Nanobody mutations against a bacterial TIGR03067 domain-containing protein

The site posed a problem of mixed chemistry. Aromatic rings and small aliphatic groups lay among asparagines and charges of both signs, spread over strands and loops, so a binder had to cover nonpolar surface while accommodating the polar groups beside it. The target was a bacterial TIGR03067 domain-containing protein, and the binder a nanobody. Every structure and every conclusion about binding here came from computational prediction, not measurement.

Target sequence: MTASAFAQSAGPLTGTWTGDWGPSPTDRNNVTVELKWDGKSLTGTVNPGPNAVALQKSTFDAKTGAVHMEADAKSYGGRTVHYLIDGKVSGNTMTGSWNHDNRKGDFKITKK

Starting nanobody: QVQLQESGGGLVQAGGSLRLSCTYSGQFDSDSAMGWFRQAPGKERETVATIHNLLGSTQYADAVKGRFTISRDNAKDTVYLEMNSLKPEDTAVYYCASFYRRRGRIANPNWGQGTQVTVSS

Backbone model:
């Protein structure tokens, strides 16, 4: 047996996902999501760097490909809103929806 | 009503760096964004970089990618533009703005007064 029984933590979900999100086909915002999956727990960060927003809650169902993520985002002027984000992974692509308050839209991100 | 005040402009040699600041106050819609725009003499005002209100998604003009970084500090109610590797072509008046996107366009911009950036060769 070669050494690396523990290398499994770098599953297909782990990595940097890039794409866009928005409320309509014409109103899109770039996004980067950094995800880490160790086989049991999903963690991540939206837009890593100086403007990062950490995921408060994140789950992945490997049987269905379903991903659920939640984040608190702070607006200019100090209001906090809570995002509910539901996606589905197929290969290196995740698509889904986001919701906060009375607003909703979709997203598509890919891992390279 | 959003109020904006820019600072940090000046004269710098090519290859140098500057950081622009935009202090903001007032009420923001969750769909809003802030950004930096620039206008050189005789040219139209153009987008330099934008940052979305909530998730902080950014967008950059091709001419500045890899050299400029937009960021915000919520504790100081300030949006920054860090400008590195400056070129004479970056010479312009830089404006901070708040705005919405509607149908892929910038809508209802609220502009600051502008700050001059001059990059000498």
């Amino acid at each position: 047996m070669t050494a690396s029984a523990f290398a499994q933590s770098a599953g297909p979900l782990t990595g940097t996902w890039t794409g866009d999100w928005g409320p309509s086909p014409t109103d899109r915002n770039n996004v980067t999501v950094e995800l880490k999956w160790d086989g049991k727990s999903l963690t991540g960060t939206v837009n890593p760097g100086p403007n990062a927003v950490a995921l408060q809650k994140s789950t992945f169902d490997a049987k269905t490909g379903a991903v659920h993520m939640e984040a608190d985002a702070k607006s200019y002027g100090g209001r906090t809103v809570h995002y509910l984000i539901d996606g589905k992974v197929s290969g290196n692509t995740m698509t889904g929806s986001w919701n906060h308050d009375n607003r909703k839209g979709d997203f598509k991100i890919t891992k390279k | 009503q959003v109020q904006l005040q820019e600072s940090g402009g000046g004269l710098v040699q090519a290859g140098g760096s500057l950081r622009l600041s935009c202090t903001y106050s007032g009420q923001f819609d969750s769909d809003s964004a802030m950004g930096w725009f620039r206008q050189a003499p005789g040219k139209e005002r153009e987008t330099v970089a934008t940052i979305h209100n909530l998730l902080g998604s950014t967008q950059y003009a091709d001419a500045v990618k890899g050299r400029f970084t937009i960021s915000r500090d919520n504790a100081k109610d300030t949006v920054y533009l860090e400008m590195n590797s400056l070129k004479p072509e970056d010479t312009a008046v830089y404006y901070c703005a708040s705005f919405y996107r509607r149908r892929g366009r910038i809508a209802n911009p609220n502009w600051g007064q502008g700050t001059q950036v001059t990059v000498s060769s």

Residues were numbered sequentially along each chain, not by an antibody scheme. In the starting model, the binder's CDR2 lay across target Trp21, Val81 and Tyr83, while CDR1 and framework residues surrounded target Tyr76. CDR3 reached target Asp27 to Asn29. Each trial mutated the running best, and its mutations were carried forward only if they improved on it.

Trial 1. With Leu55 to Thr and Gly56 to Leu in CDR2, predicted affinity fell sharply. Binder Leu55 had rested against target Trp21 and Tyr83, its backbone hydrogen-bonded to Asn47, but the variant could not be placed reliably. Lost nonpolar surface at 55 or crowding at 56 could have been responsible.

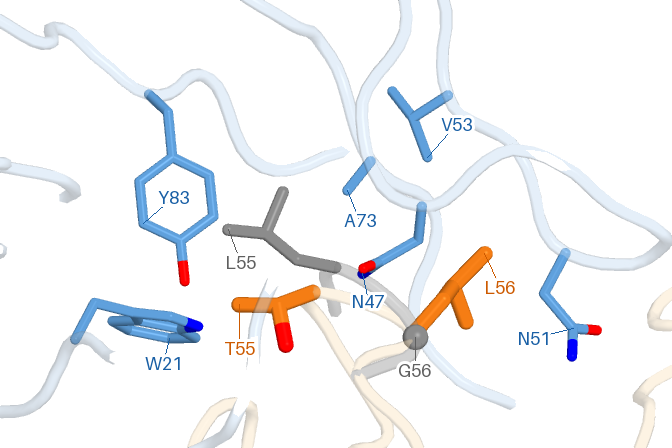
Leu55 to Thr and Gly56 to Leu near target Trp21, Asn47 and Tyr83, with old side chains gray, new ones orange and target residues blue. The close-ups each come from a single predicted structure, whose polar contacts are dashed; the text counts only contacts that most of the models share.

Trial 2. Once Leu55 to Ile and Gly56 to Val were made, the predicted interaction was severely undermined. Again no dependable pose emerged, although position 55 stayed hydrophobic. Binder Gly56 had only grazed target Asn47 and Asn51, so its value may have lain in backbone freedom or small size.

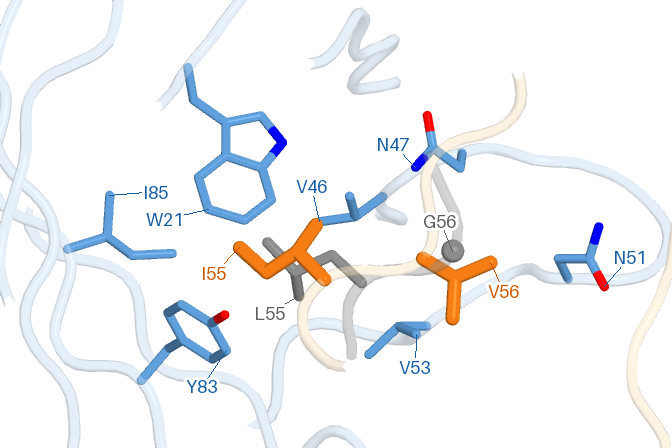
Leu55 to Ile and Gly56 to Val near target Trp21, Asn47, Asn51 and Tyr83.

Trial 3. The model said His52 to Lys and Leu54 to Phe, in CDR2, left the interface about as strong as before. Binder Lys52 traded histidine's packing against target Trp21 and Asn29 for a salt bridge to Asp27 and a hydrogen bond to Asn29. Binder Phe54 kept leucine's contacts around target Val81 and Tyr83 and added Lys74. Losses elsewhere, including binder Leu55's bond to target Asn47, may have offset these gains. Neither mutation was kept.

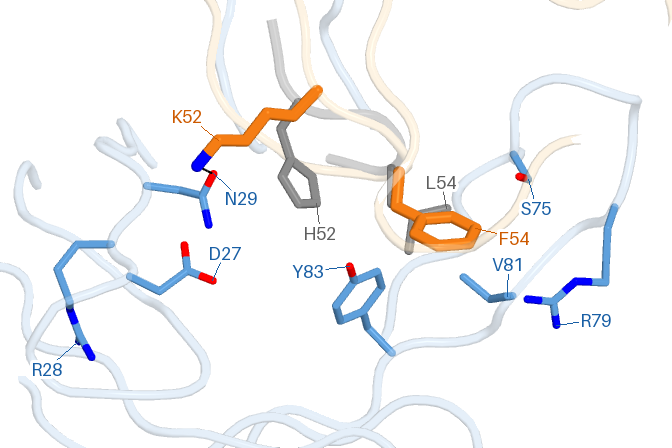
His52 to Lys and Leu54 to Phe near target Asp27, Asn29, Val81 and Tyr83.

Trial 4. With Ser30 to Asn in CDR1 and Ile51 to Asp in CDR2, affinity was expected to drop steeply. Binder Asn30 lost serine's hydrogen bond to target Arg103. Binder Asp51 hydrogen-bonded to target Tyr76 but gave up isoleucine's contact with Asn51. A carboxylate in place of a hydrophobic side chain may also have unsettled the loop.

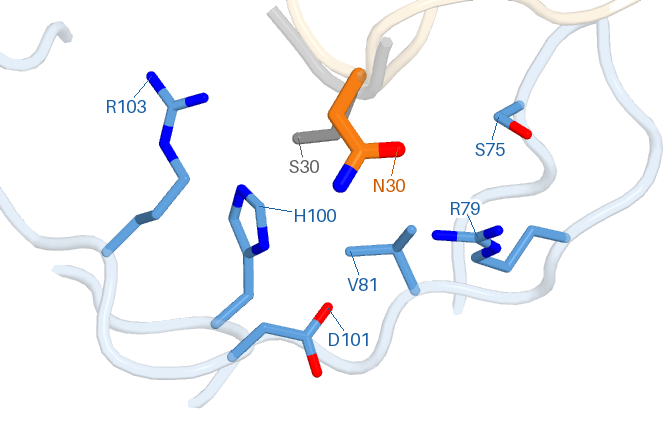
Ser30 to Asn near target Ser75, Val81 and Arg103.

Trial 5. After Ser57 to Arg and Thr58 to Arg in CDR2, the modelled interaction was far weaker, and no trustworthy pose remained. Binder Ser57 had hydrogen-bonded to target Trp21, Asn47 and the Asn30 backbone, whereas binder Thr58 had made little contact. Arginine probably could not fit where the small hydroxyl had.

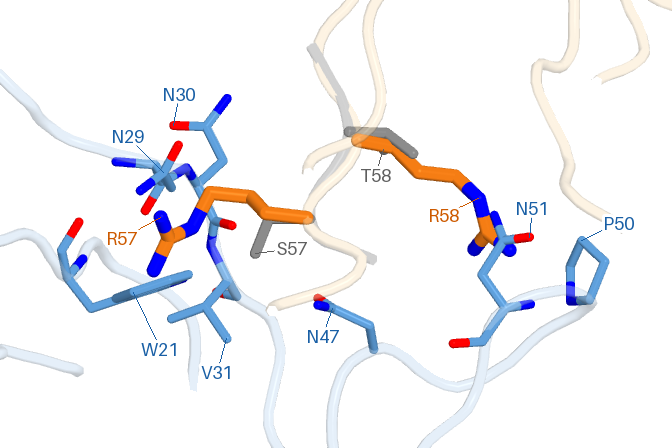
Ser57 to Arg and Thr58 to Arg, laid onto the earlier design's pose, near target Trp21, Asn30 and Asn47.

Trial 6. In the model, His52 to Leu in CDR2 and Arg103 to Gly in CDR3 strengthened the interface, and this became the running best. Binder Leu52 kept histidine's contact with target Asn29 and its backbone bond to Tyr76, but no longer met Trp21. Binder Gly103 lost the backbone bond to target Asp27. Binder Asn53 gained a hydrogen bond to target Ser75, while binder Asp29 and Asp31 lost their salt bridges to target Arg103. The contacts did not explain the improvement, and neither mutation could be credited alone.

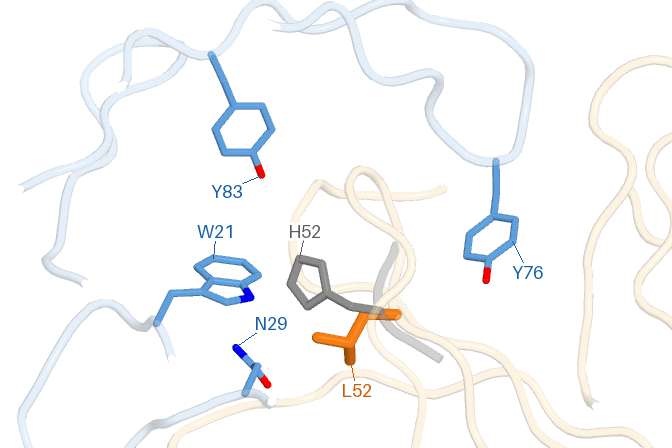
His52 to Leu near target Trp21, Asn29 and Tyr76.

Trial 7. With Ser30 to Trp and Leu54 to Gln, predicted affinity decreased. Binder Trp30 leaned on target Arg103 without serine's hydrogen bond. Binder Gln54 left target Ala73, Ser75, Val81 and Tyr83 for Trp21, suggesting that an amide suited that largely nonpolar patch poorly.

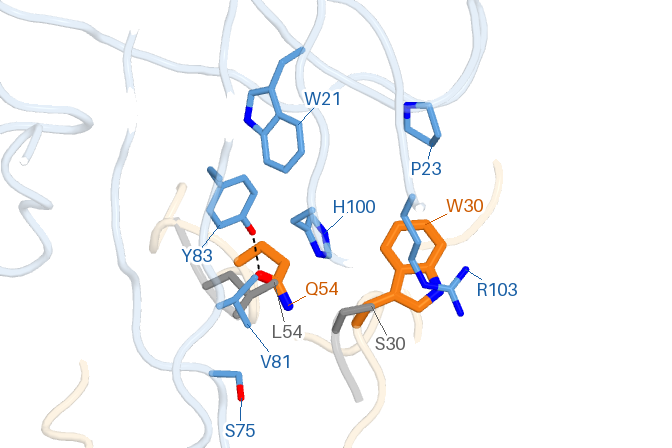
Ser30 to Trp and Leu54 to Gln near target Trp21, Val81, Tyr83 and Arg103.

Trial 8. Once Phe28 to Met and Ser30 to Trp were made in CDR1, the computed interaction weakened. Binder Met28 still met target Tyr76, as phenylalanine had, and added backbone bonds to Ser75 and Tyr76. Binder Trp30 reached target His100 but again lacked the hydrogen bond to Arg103. The added contacts apparently did not repay losing the ring at 28, the hydroxyl at 30, or both.

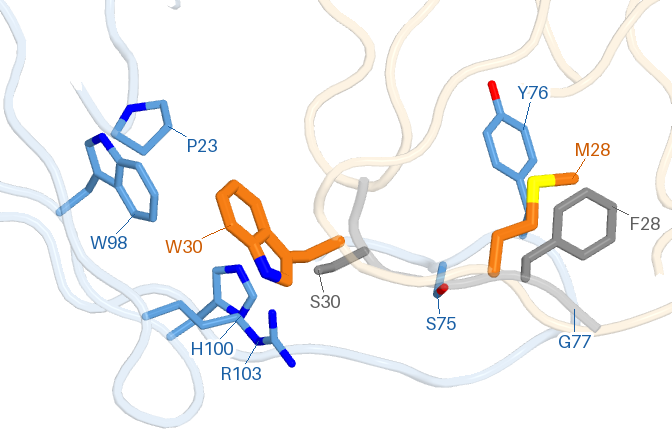
Phe28 to Met and Ser30 to Trp near target Tyr76, His100 and Arg103.

Trial 9. The model said Ser32 to Phe in CDR1 and Gly103 to His in CDR3 left binding roughly unchanged. Before and after, binder position 32 only brushed target Tyr76, and binder position 103 only brushed target Thr26 and Asp27. The new rings seemed to find little to grip and were not kept.

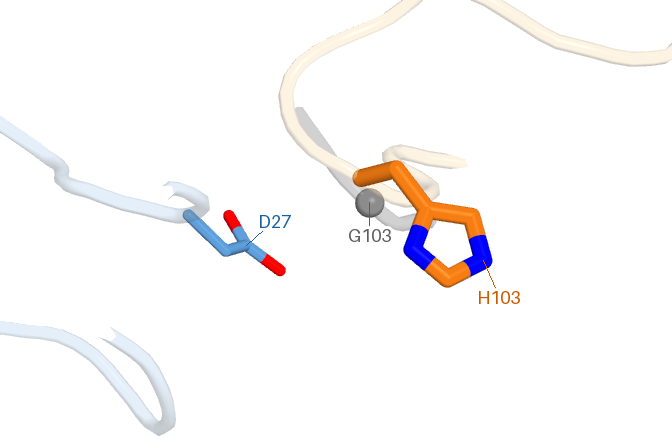
Gly103 to His near target Asp27.

Trial 10. With Phe28 to Ile and Leu54 to Arg, expected affinity dropped steeply, and the complex could not be modelled with confidence. The binder lost its Phe28 ring beside target Tyr76 and carried a charge where Leu54 had covered target Val81 and Tyr83. Either could have been costly.

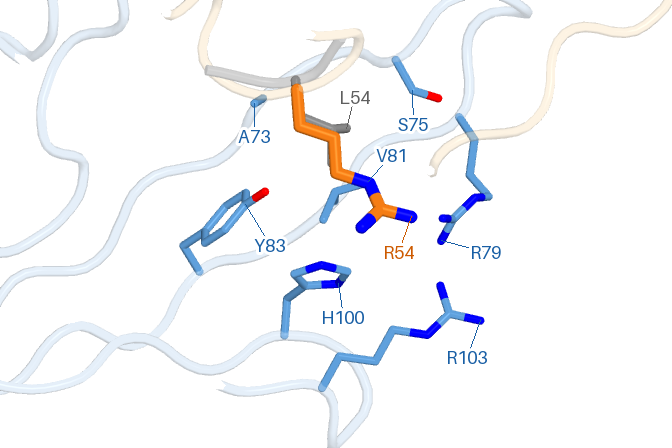
Leu54 to Arg near target Ala73, Arg79, Val81 and Tyr83.

Trial 11. After Gly56 to Asn and Ser57 to Gln, the predicted interaction was badly undermined, leaving no credible pose. Both amides could hydrogen-bond, yet they did not stand in for the binder's glycine and serine beside target Asn47. Together with trials 1, 2 and 5, this suggested that the turn had little room for larger residues.

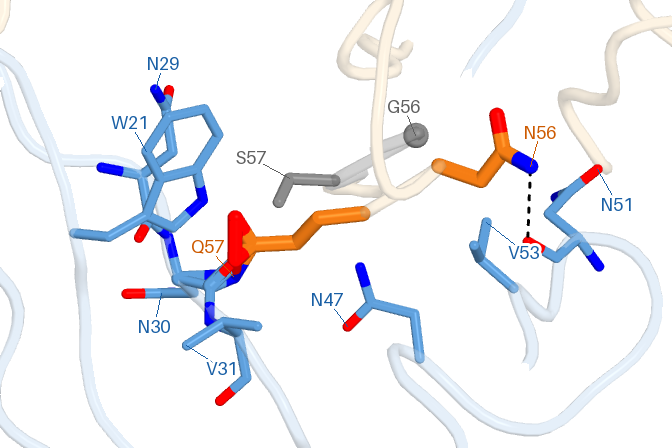
Gly56 to Asn and Ser57 to Gln near target Trp21, Asn30, Asn47 and Asn51.

Trial 12. In the model, Phe28 to Ile and Leu52 to Glu greatly weakened the interface. Binder Ile28 still touched target Tyr76. Binder Glu52 stayed against target Asn29 but lost the backbone bond to Tyr76, and binder Ser30 let go of target Arg103. An acid may have been unwelcome where lysine had earlier reached target Asp27, though the missing ring at 28 was equally suspect.

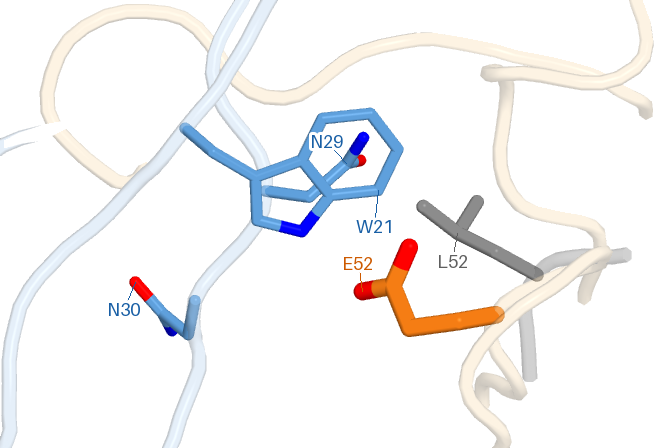
Leu52 to Glu near target Trp21, Asn29 and Asn30.

Trial 13. With Leu52 to Ile and Leu54 to Phe, predicted affinity increased, giving a new running best. Binder Ile52 lost the backbone bond to target Tyr76 but lay against Trp21 as well as Asn29. Binder Phe54 extended leucine's contacts to target Lys74 and His100, and binder Ser30 gained a hydrogen bond to target Arg79. Broader nonpolar coverage was a plausible cause, although Phe54 had brought no net gain alongside Lys52.

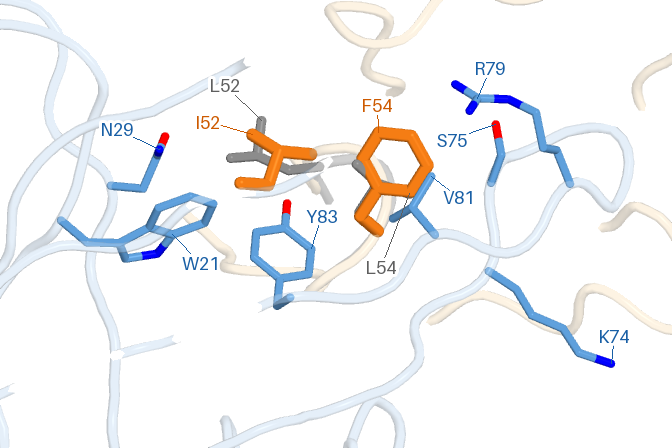
Leu52 to Ile and Leu54 to Phe near target Trp21, Asn29, Val81 and Tyr83.

Trial 14. Once Ser32 to Ala and Asn53 to Asp were made, the modelled interaction weakened. Binder Ala32 gained a backbone bond to target Tyr76. Binder Asn53 had bonded to target Ser75 and the Tyr76 backbone, whereas Asp53 bonded to target Trp21 and Asn29 instead. Binder Ser30 lost its bond to target Arg79, so the rearrangement may have cost more than it returned in this background.

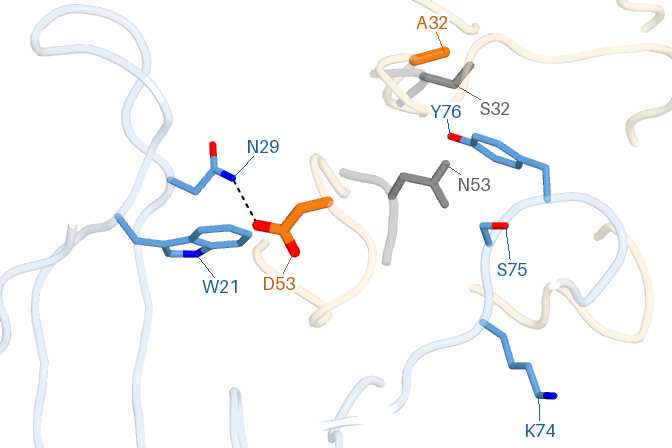
Ser32 to Ala and Asn53 to Asp near target Trp21, Asn29, Ser75 and Tyr76.

Trial 15. The model said Phe28 to Ile, Ile52 to Leu, Asn53 to Asp and Phe54 to Ala made the interface much weaker. Binder Ile28 and Leu52 kept their predecessors' partners, and Asp53 stayed by target Ser75 and Tyr76, though without the bond to Ser75. Binder Ala54 retained only target Val81. Uncovering that patch was a likely cost, but the mutations could not be separated.

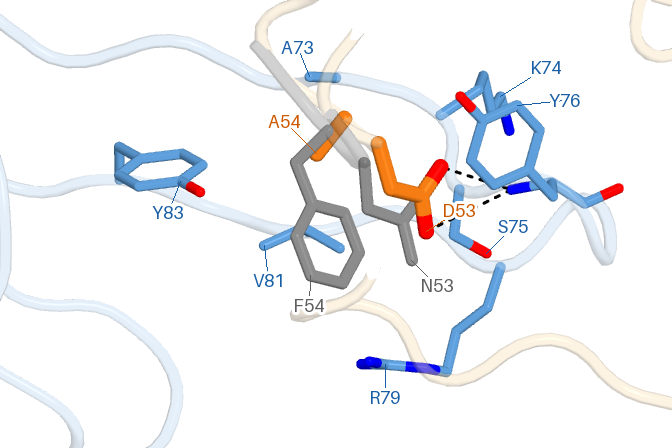
Asn53 to Asp and Phe54 to Ala near target Ser75, Tyr76, Val81 and Tyr83.

Trial 16. With Ser32 to Arg, Ile52 to Arg, Phe54 to Ile and Gly103 to Pro, expected affinity fell sharply. Binder Arg32 and Pro103 stayed peripheral. Binder Arg52 formed a salt bridge to target Asp27 but lost Trp21, and binder Ile54 kept only target Tyr83. Hydrophobicity alone appeared insufficient at 54, where isoleucine's branching near the backbone may have limited its reach.

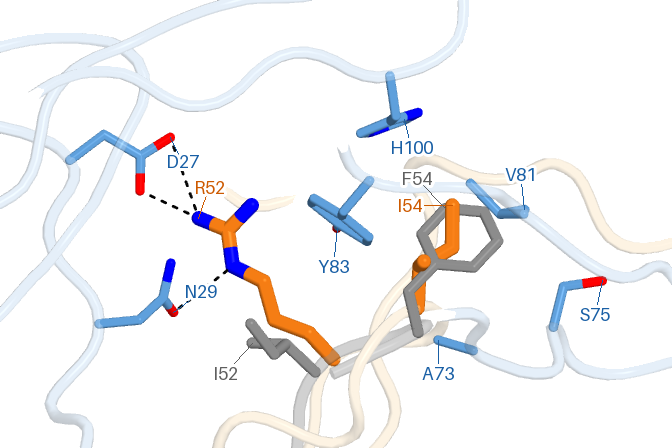
Ile52 to Arg and Phe54 to Ile near target Asp27, Asn29, Val81 and Tyr83.

Trial 17. After Ser32 to Thr, Ser57 to Gly, Arg101 to Glu and Gly103 to Glu, the predicted interaction was severely undermined. Binder Thr32 gained contact with target Tyr76, but binder Gly57 lost all of serine's hydrogen bonds. In CDR3, Glu101 gave up arginine's salt bridge to target Asp27 and its bonds to Asn29 and the Arg28 backbone. Binder Glu103 made little contact, and both new acids may have been repelled by target Asp27.

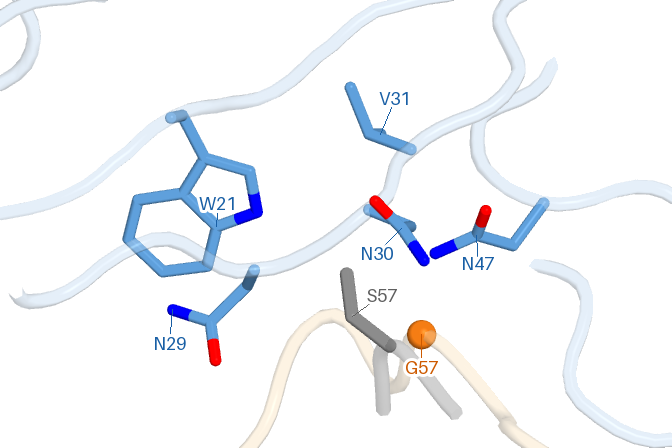
Ser57 to Gly near target Trp21, Asn30 and Asn47.

Trial 18. In the model, Ser30 to Asp, Ser32 to Ala, Asn53 to Asp and Phe54 to Leu strengthened the interface, and all were carried forward. Binder Asp30 replaced serine's hydrogen bonds to target Arg79 and Arg103 with a salt bridge to Arg79 and contact with Val81, despite the like charge of nearby target Asp101. Binder Asp53 again moved to target Trp21 and Asn29, while binder Ala32 stayed marginal. Binder Leu54 covered target Lys74, Ser75, Tyr76 and Val81, leaving Tyr83. Since Ala32 and Asp53 had fared worse in trial 14, the difference lay with Asp30, Leu54 or both, perhaps through the new charge pair.

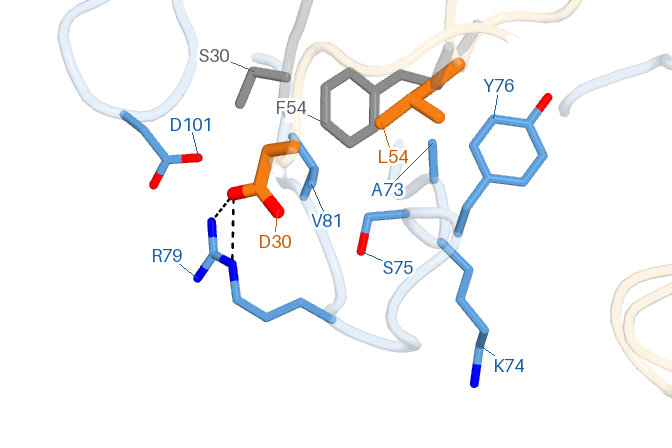
Ser30 to Asp and Phe54 to Leu near target Tyr76, Arg79, Val81 and Asp101.

Trial 19. With Asp53 to Ser and Thr58 to Ser, predicted affinity decreased. Binder Ser53 remained against target Trp21 but lost the hydrogen bond to Asn29, probably being too short. Binder position 58 only skimmed target Asn51 in either form, which made the lost bond the likelier cause.

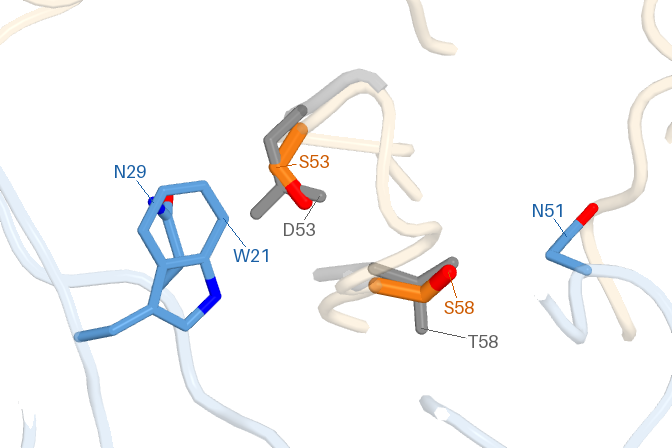
Asp53 to Ser and Thr58 to Ser near target Trp21, Asn29 and Asn51.

The best design overall came from trial 18. It had a confidently modelled interface and was predicted to bind far better than the start, from which it differed by Ser30 to Asp, Ser32 to Ala, His52 to Ile, Asn53 to Asp and Arg103 to Gly.

Final nanobody: QVQLQESGGGLVQAGGSLRLSCTYSGQFDDDAAMGWFRQAPGKERETVATIIDLLGSTQYADAVKGRFTISRDNAKDTVYLEMNSLKPEDTAVYYCASFYRRGGRIANPNWGQGTQVTVSS

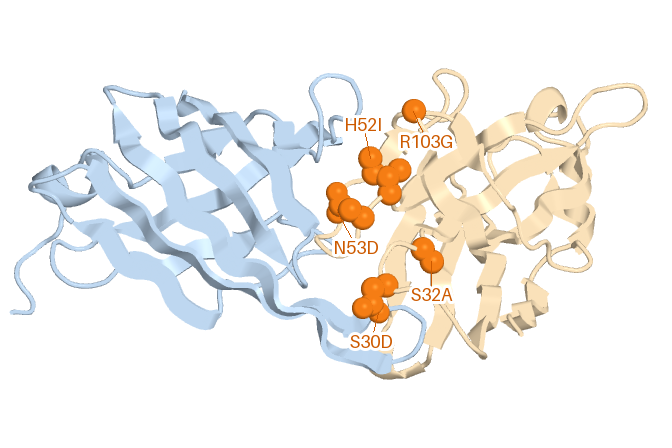
The whole final complex, with the target pale blue, the binder pale orange and side chains that differ from the start as orange spheres.

The predictions favored a binder whose CDR2 carried the interface. That meant Ile or Leu at 52 beside target Asn29, Leu or Phe at 54 over target Val81, and Leu55 against target Trp21 and Tyr83. Gly56 and Ser57 completed the turn, with the serine bonding to target Asn47 and the Asn30 backbone. Around this core, the models favored keeping Phe28 beside target Tyr76, together with framework Tyr24 and Arg72, and keeping binder Arg101 toward target Asn29. Binder Asp30 suited target Arg79, while binder Asp53, bonded to target Asn29, appeared in an improved design only alongside Asp30 and Leu54. Binder positions 32 and 103 offered little direct contact.

Because mutations always came in groups, the cautions were inferences. On the binder, the predictions disfavored larger residues at 56, any tested replacement of Phe28 or Ser57, and polar, very small or beta-branched residues at 54. They also disfavored Trp at 30 and acids at 51, 52 or 101.